# Editing a minibinder against dienelactone hydrolase

The target, dienelactone hydrolase from Actinomycetes: MAEIVLFHHALGLTSGVQEFAGALQDAGHTVHTPDLFEGRLFDVVEDGVAFAAETGRETLGARAGAAVESLPPDLVYAGMSMGCAYATQLLLTRPGGRGAFYLYGAVDPAWWEARWPAGVPAQAHQTADDPWREQEAEEGFEARVPDAELFVYEGDTHLFADPSTQDFDPVAAALAMERIQEFLGRL

The starting design, a 68-residue minibinder: MAETEEERERRRREVGEQVRALLRDGDLSPEELRFIRRLIRGLPPEGIPDRVRALYEAKQAAKAARRR

The target site includes a largely helical stretch where acidic E46, D47, E54 and E58 lie alongside V49, A50, A53 and basic R57. Nearby are M82, Y86, the tryptophans W111, W112 and W132, and acidic E134 and E136.

Every structure here, and every gain, loss or neutral effect, is computed rather than measured. Each round edits the binder, working from the best design so far.

## Round 1: I40→A + R41→D

The starting design has no reliable placement on the target. What happens if I40 in helix 2 shrinks and loop residue R41 reverses its charge?

The variant scores below the start and is dropped. Its placement is also uncertain, so contacts cannot explain why.

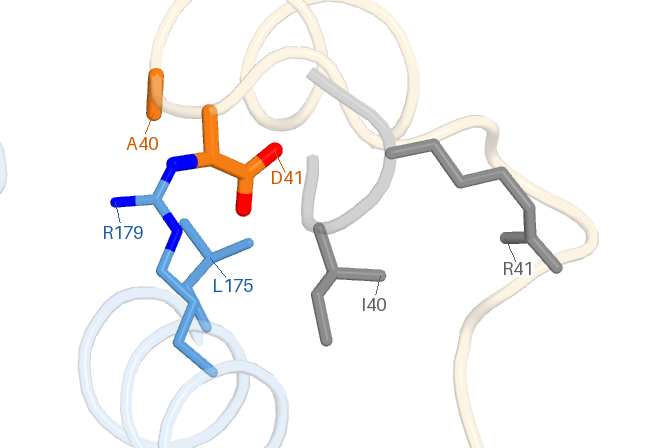
I40→A + R41→D with target L175 and R179, the old binder overlaid on the new pose (old side chains gray, new orange, target blue). Here and below, any dashes link polar atoms that lie close in one sampled model; a bond that most other predictions lack is treated as absent in the text.

## Round 2: R20→I + R38→Y

Neither R20 in helix 1 nor R38 in helix 2 has an identifiable partner. How does removing both charges play out?

The modelled interaction gets weaker, again without a dependable structure to interpret. Both arginines stay.

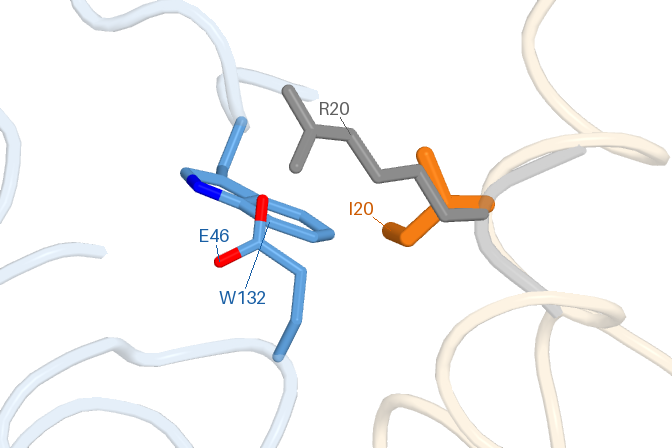
R20→I with target E46 and W132, the old binder overlaid on the new pose.

## Round 3: P30→K + R41→D

With contacts still undefined, what if R41→D accompanies a lysine replacing P30 in helix 2?

This variant is predicted to bind far better and becomes the best design so far. Binder D41 rests against target A85, while K30 has no stable partner. Removing proline may steady the helix, but neither edit is tested alone.

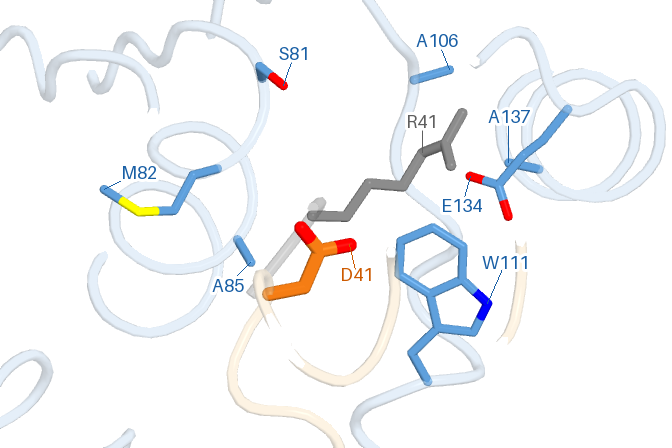
R41→D among target S81, M82, A85, W111 and E134.

## Round 4: R12→Y + G42→S

Binder R12 in helix 1 hydrogen-bonds to the backbone of target E54, and loop residue G42 grazes target R57 and Y86. What do tyrosine and serine do here?

They are expected to reduce affinity sharply and are discarded. Both only skim the target, and binder R20, I40 and L43 lose packing contacts. The missing hydrogen bond or a less flexible loop could be responsible.

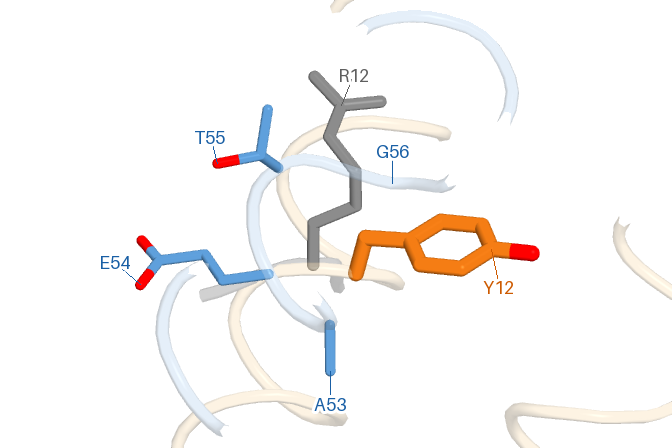
R12→Y beside target A53, E54, T55 and G56.

## Round 5: G16→A + R34→K

Binder G16 in helix 1 brushes target A50 and A53, while R34 in helix 2 touches target E134 and forms a salt bridge with E136. How do alanine and lysine compare?

The modelled interaction gets stronger, and both carry forward. A16 nestles against target A50 and E54, and K34 keeps the bridge. Alanine plausibly fills a small gap and stabilizes the helix, though its share of the gain is unknown.

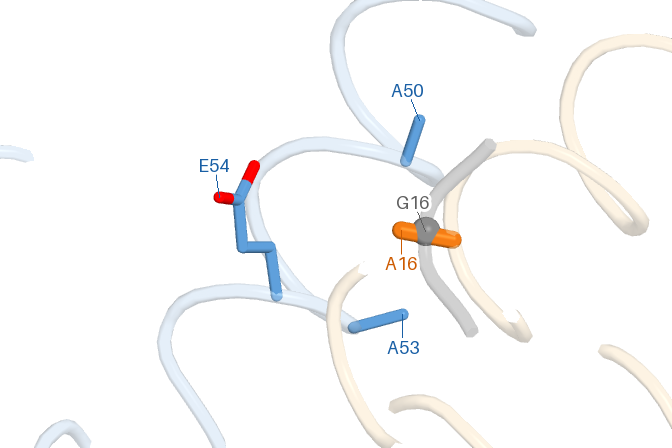
G16→A facing target A50, A53 and E54.

## Round 6: V19→I + P44→D

Binder V19 in helix 1 lies against target V49, and loop residue P44 has no lasting contact. What follows from enlarging one and making the other acidic?

The pair is predicted to weaken binding and is set aside. I19 only grazes target V49 and A53, D44 finds no partner, and binder K30, L39 and I40 lose contacts. The extra bulk may shift the binder.

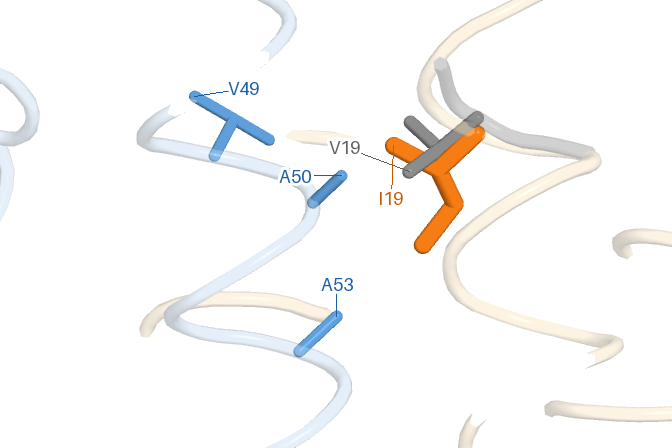
V19→I near target V49, A50 and A53.

## Round 7: I40→A + P44→D

Binder I40 sits among target V49, A52, A53 and M82, its backbone hydrogen-bonded to target Y86. What if it shrinks while the unengaged P44 becomes aspartate?

The variant scores about level with the best design so far and is not adopted. A40 retains only target V49, but D44 gains a salt bridge and a backbone hydrogen bond with target R57. A loss and a gain may be cancelling.

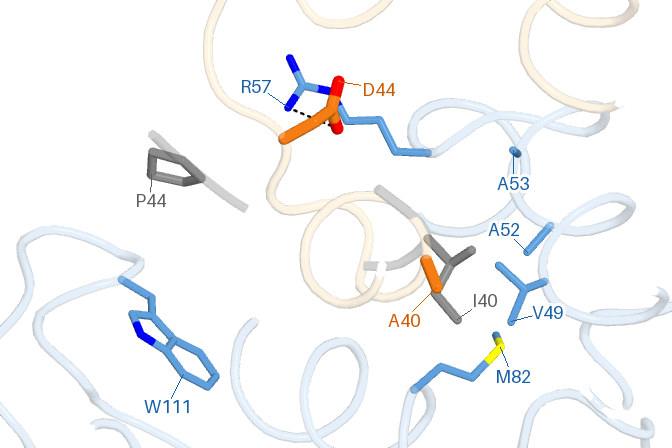
I40→A + P44→D with target V49, A52, A53, R57 and M82.

## Round 8: R20→W + K30→I

Binder R20 touches target E46 and A50 and pairs with D47, while binder K30 leans on target P131. How do hydrophobic replacements fare?

The variant is predicted to bind far worse and is dropped. It has no trustworthy placement, perhaps because a positive charge facing the acidic patch is gone.

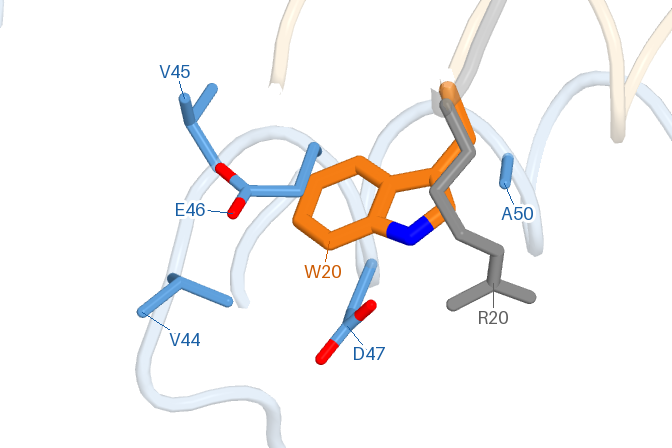
R20→W overlaid on the earlier pose, near target E46, D47 and A50.

## Round 9: R13→K + R37→Q

Binder R13 in helix 1 meets target E54. R37 in helix 2 hydrogen-bonds to the backbones of target Y104 and W132 and pairs with target E134. What comes of using lysine and glutamine?

The modelled interaction gets much weaker and loses its defined arrangement, so neither edit stays. Shorter, neutral glutamine probably cannot reproduce R37's network, although K13 may contribute.

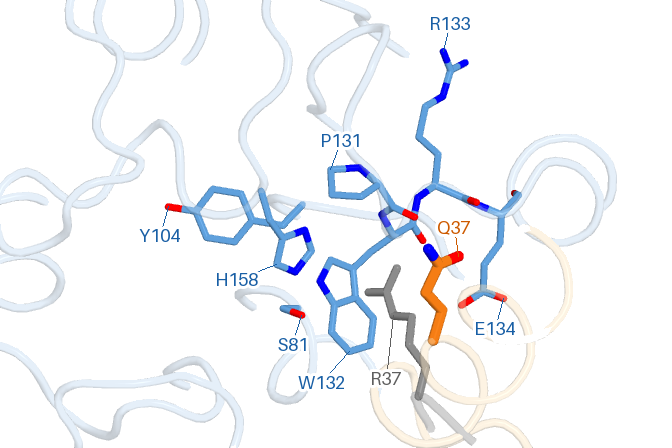
R37→Q overlaid on the earlier pose, among target Y104, W132 and E134.

## Round 10: E3→L + P45→D

Binder loop residues E3 and P45 make no consistent contact with the target. What does changing them do?

The edits are expected to enhance affinity, and both are kept. Neither new residue engages the target steadily, so contacts leave this gain unexplained.

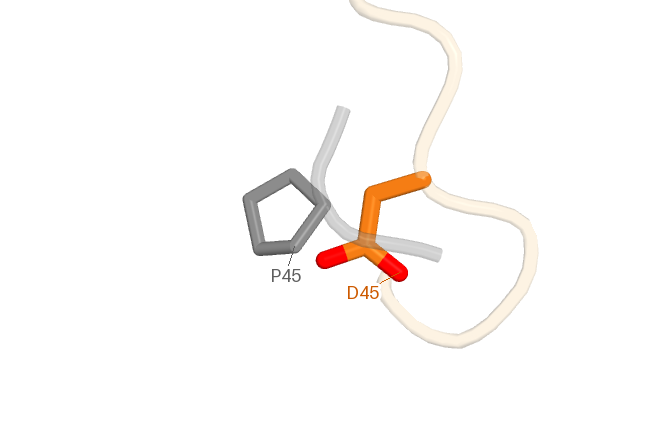
P45→D, the old binder overlaid on the new pose, with no target residue close enough to draw.

## Round 11: R37→S + I40→A

Binder R37 bonds to the backbones of target Y104 and W132, and I40 occupies the patch around target V49 and M82. What if both are shortened?

The variant scores far below the best design so far and is discarded. S37 still touches target W132 but lacks the hydrogen bonds, and A40 reaches only target V49. Two anchors seem to be compromised together.

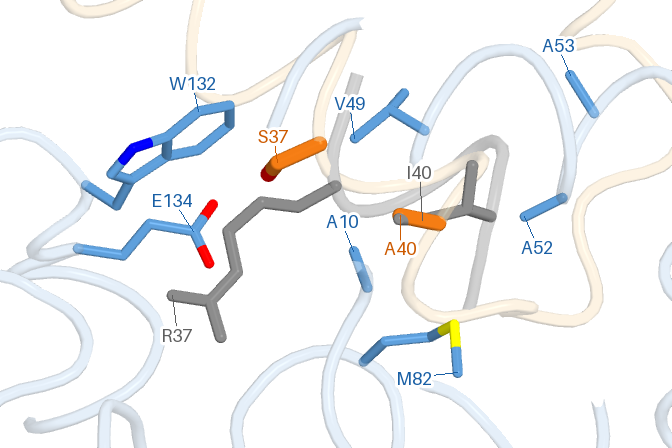
R37→S + I40→A with target V49, M82, W132 and E134.

## Round 12: L23→G + L43→F

Binder L23 in helix 1 contacts target E46, V49 and W132, and loop residue L43 lies against target W111 and W112. What happens when one shrinks and the other grows?

The pair is predicted to weaken binding greatly, so the leucines remain. G23 merely brushes target E46, and F43 holds neither tryptophan. Lost hydrophobic packing is the likely cause.

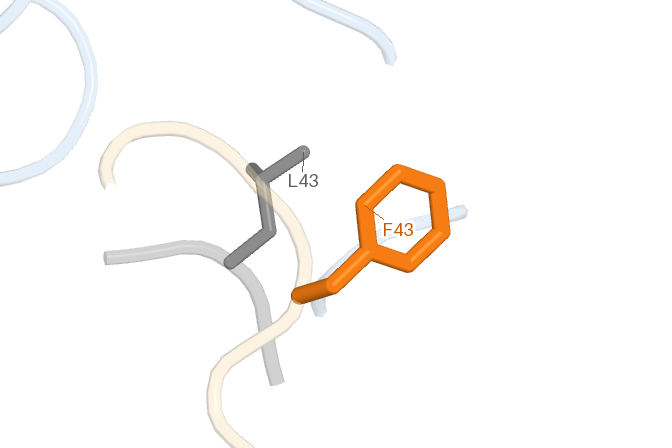
L43→F, the old binder overlaid on the new pose, with no target residue within drawing range.

## Round 13: R20→E + I40→V

Binder R20 pairs with target D47, while I40 spans target V49, A52, A53 and M82. How does a charge reversal combine with a modest trim?

The variant is predicted to bind worse and is dropped. E20 sits near the like-charged target D47, and V40 keeps only target V49 and M82. Repulsion and looser packing could both matter.

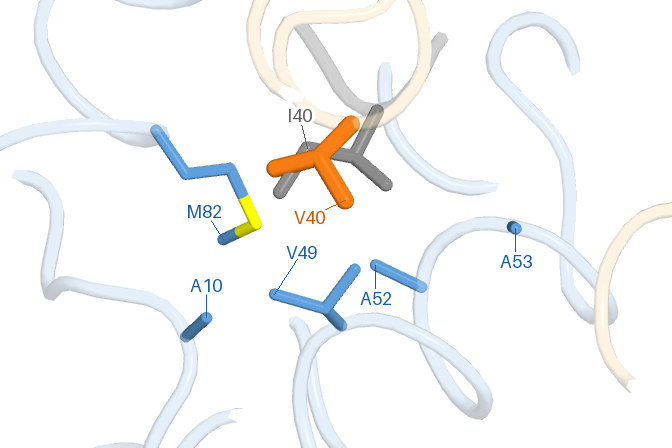
I40→V among target V49, A52, A53 and M82.

## Round 14: F35→L + P44→D

Binder F35 in helix 2 has no regular target partner, and P44 now lightly touches target R57 and W111. What do leucine and aspartate change?

The variant scores above the best design so far and replaces it. D44 forms a salt bridge with target R57, L35 stays unengaged, and binder V19 and R24 gain packing. The bridge is a plausible contributor, consistent with round 7, though round 6 shows that it does not always form.

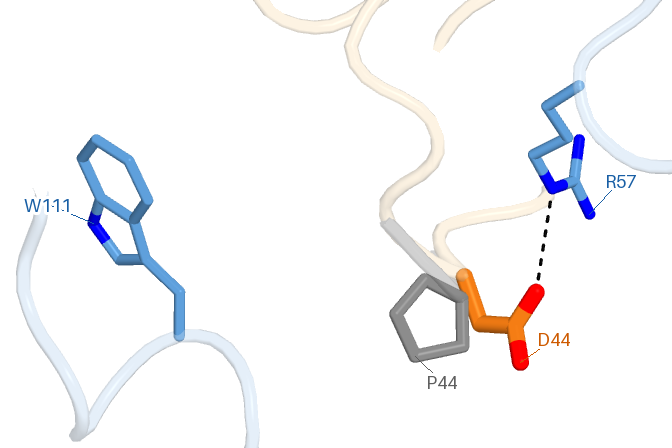
P44→D beside target R57 and W111.

## Round 15: A16→Y + L23→D

Binder A16 meets target A50 and E54, and L23 meets target E46, V49 and W132. How do an aromatic ring and an acid behave there?

They are expected to reduce affinity severely and are not kept. No reliable complex emerges. Tyrosine may be too large, and aspartate would put negative charge beside acidic and nonpolar neighbours.

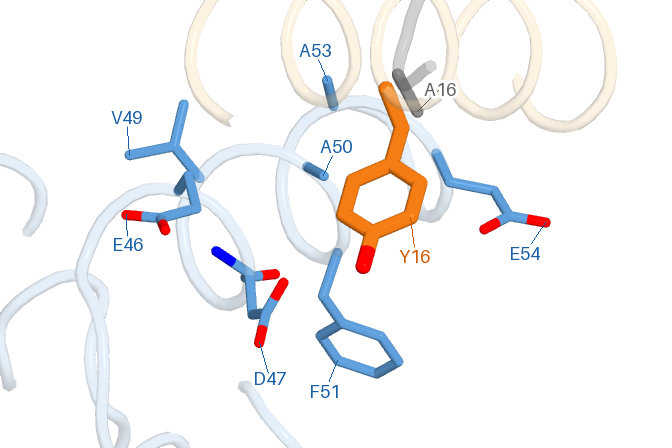
A16→Y overlaid on the earlier pose, near target A50, A53 and E54.

## Round 16: R20→K + R37→L

Binder R20 bridges to target D47, and R37 engages target Y104, W132 and E134. What if the first stays positive while the second turns nonpolar?

The modelled interaction gets far weaker, with no clear placement, and both arginines are retained. Leucine cannot make R37's side-chain hydrogen bonds, a likely reason, although lysine at 20 is not tested separately.

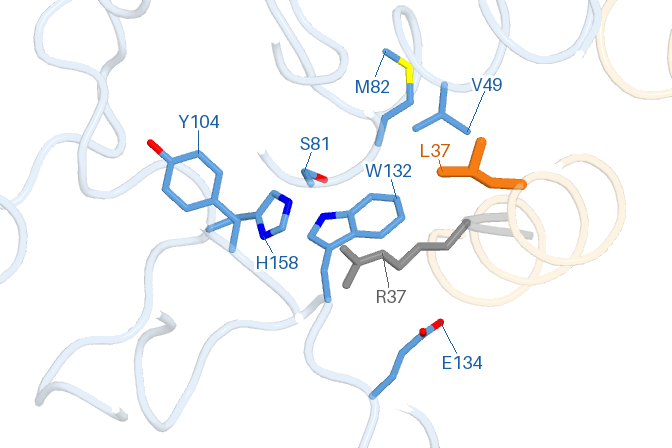
R37→L with target Y104, W132, E134 and H158.

## Round 17: R24→H + R38→E

Binder R24 in helix 1 forms salt bridges with target E46 and D47, while R38 touches target W111 and pairs with E134. Where do histidine and glutamate lead?

The variant is predicted to bind worse and is set aside. H24 hydrogen-bonds to target E46, but E38 disengages and the salt bridges vanish, suggesting poorer charge matching.

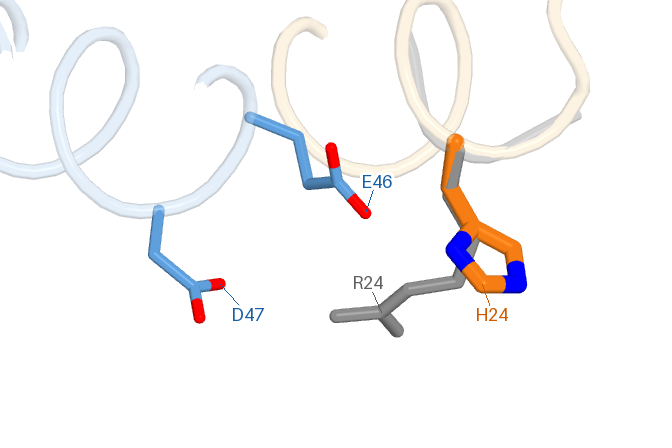
R24→H facing target E46 and D47.

## Round 18: R12→W + A16→V

Binder R12 bonds to the backbone of target E54, and A16 rests on target A50 and E54. What is the effect of bulkier hydrophobic residues?

They are predicted to weaken binding substantially and are dropped. W12 bonds to the backbone of target A53 instead, and V16 adds contact with that residue. However, binder V19 loses its packing and R8 its bridge to target E58, so the bulk may displace helix 1.

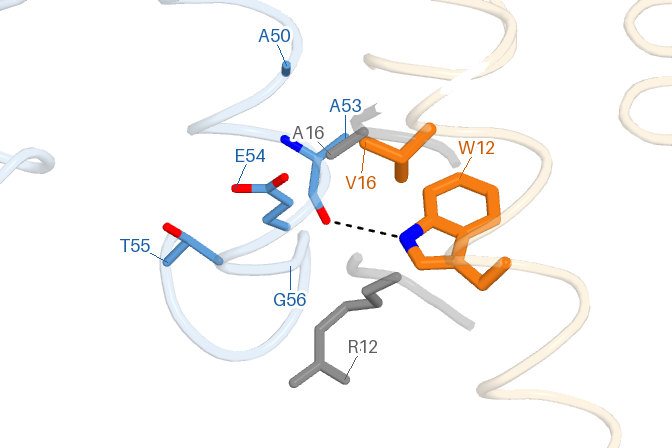
R12→W + A16→V near target A50, A53 and E54.

## The resulting design

The overall best comes from round 14 and carries E3→L + G16→A + P30→K + R34→K + F35→L + R41→D + P44→D + P45→D. It is predicted to bind far better than the start.

Its sequence: MALTEEERERRRREVAEQVRALLRDGDLSKEELKLIRRLIDGLDDEGIPDRVRALYEAKQAAKAARRR

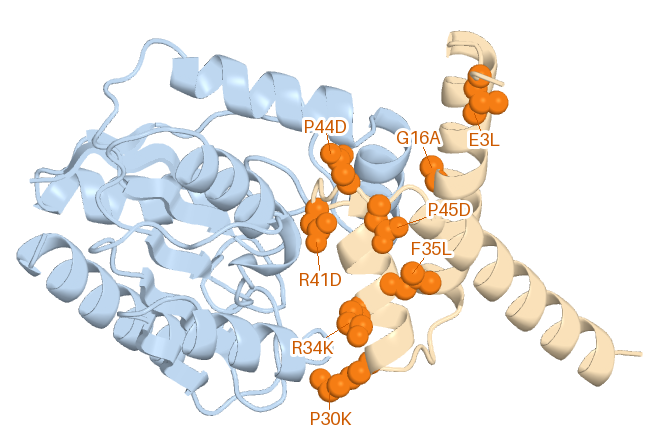
The final complex, with the target pale blue, the binder pale orange and side chains that differ from the start as orange spheres.

## What this target wants from a binder

The predictions favor positive side chains facing the target's acids: binder R20 and R24 at target E46 and D47, and binder K34, R37 and R38 at target E134 and E136. Arginines at binder positions 12 and 37 also hydrogen-bond to the target backbone. Opposite target R57 the preference appears to reverse, suiting aspartate at binder position 44.

They also favor closely fitted nonpolar residues: binder I40 against target V49, A52, A53 and M82, L23 against target V49 and W132, and L43 against target W111 and W112. Binder positions 16 and 19 seem best served by alanine and valine, respectively.

Because edits come in pairs, these preferences remain inferences. The predictions argue against adding bulk at binder positions 16, 19 or 43, trimming 23 or 40, placing acids opposite the target's acids, and replacing R37.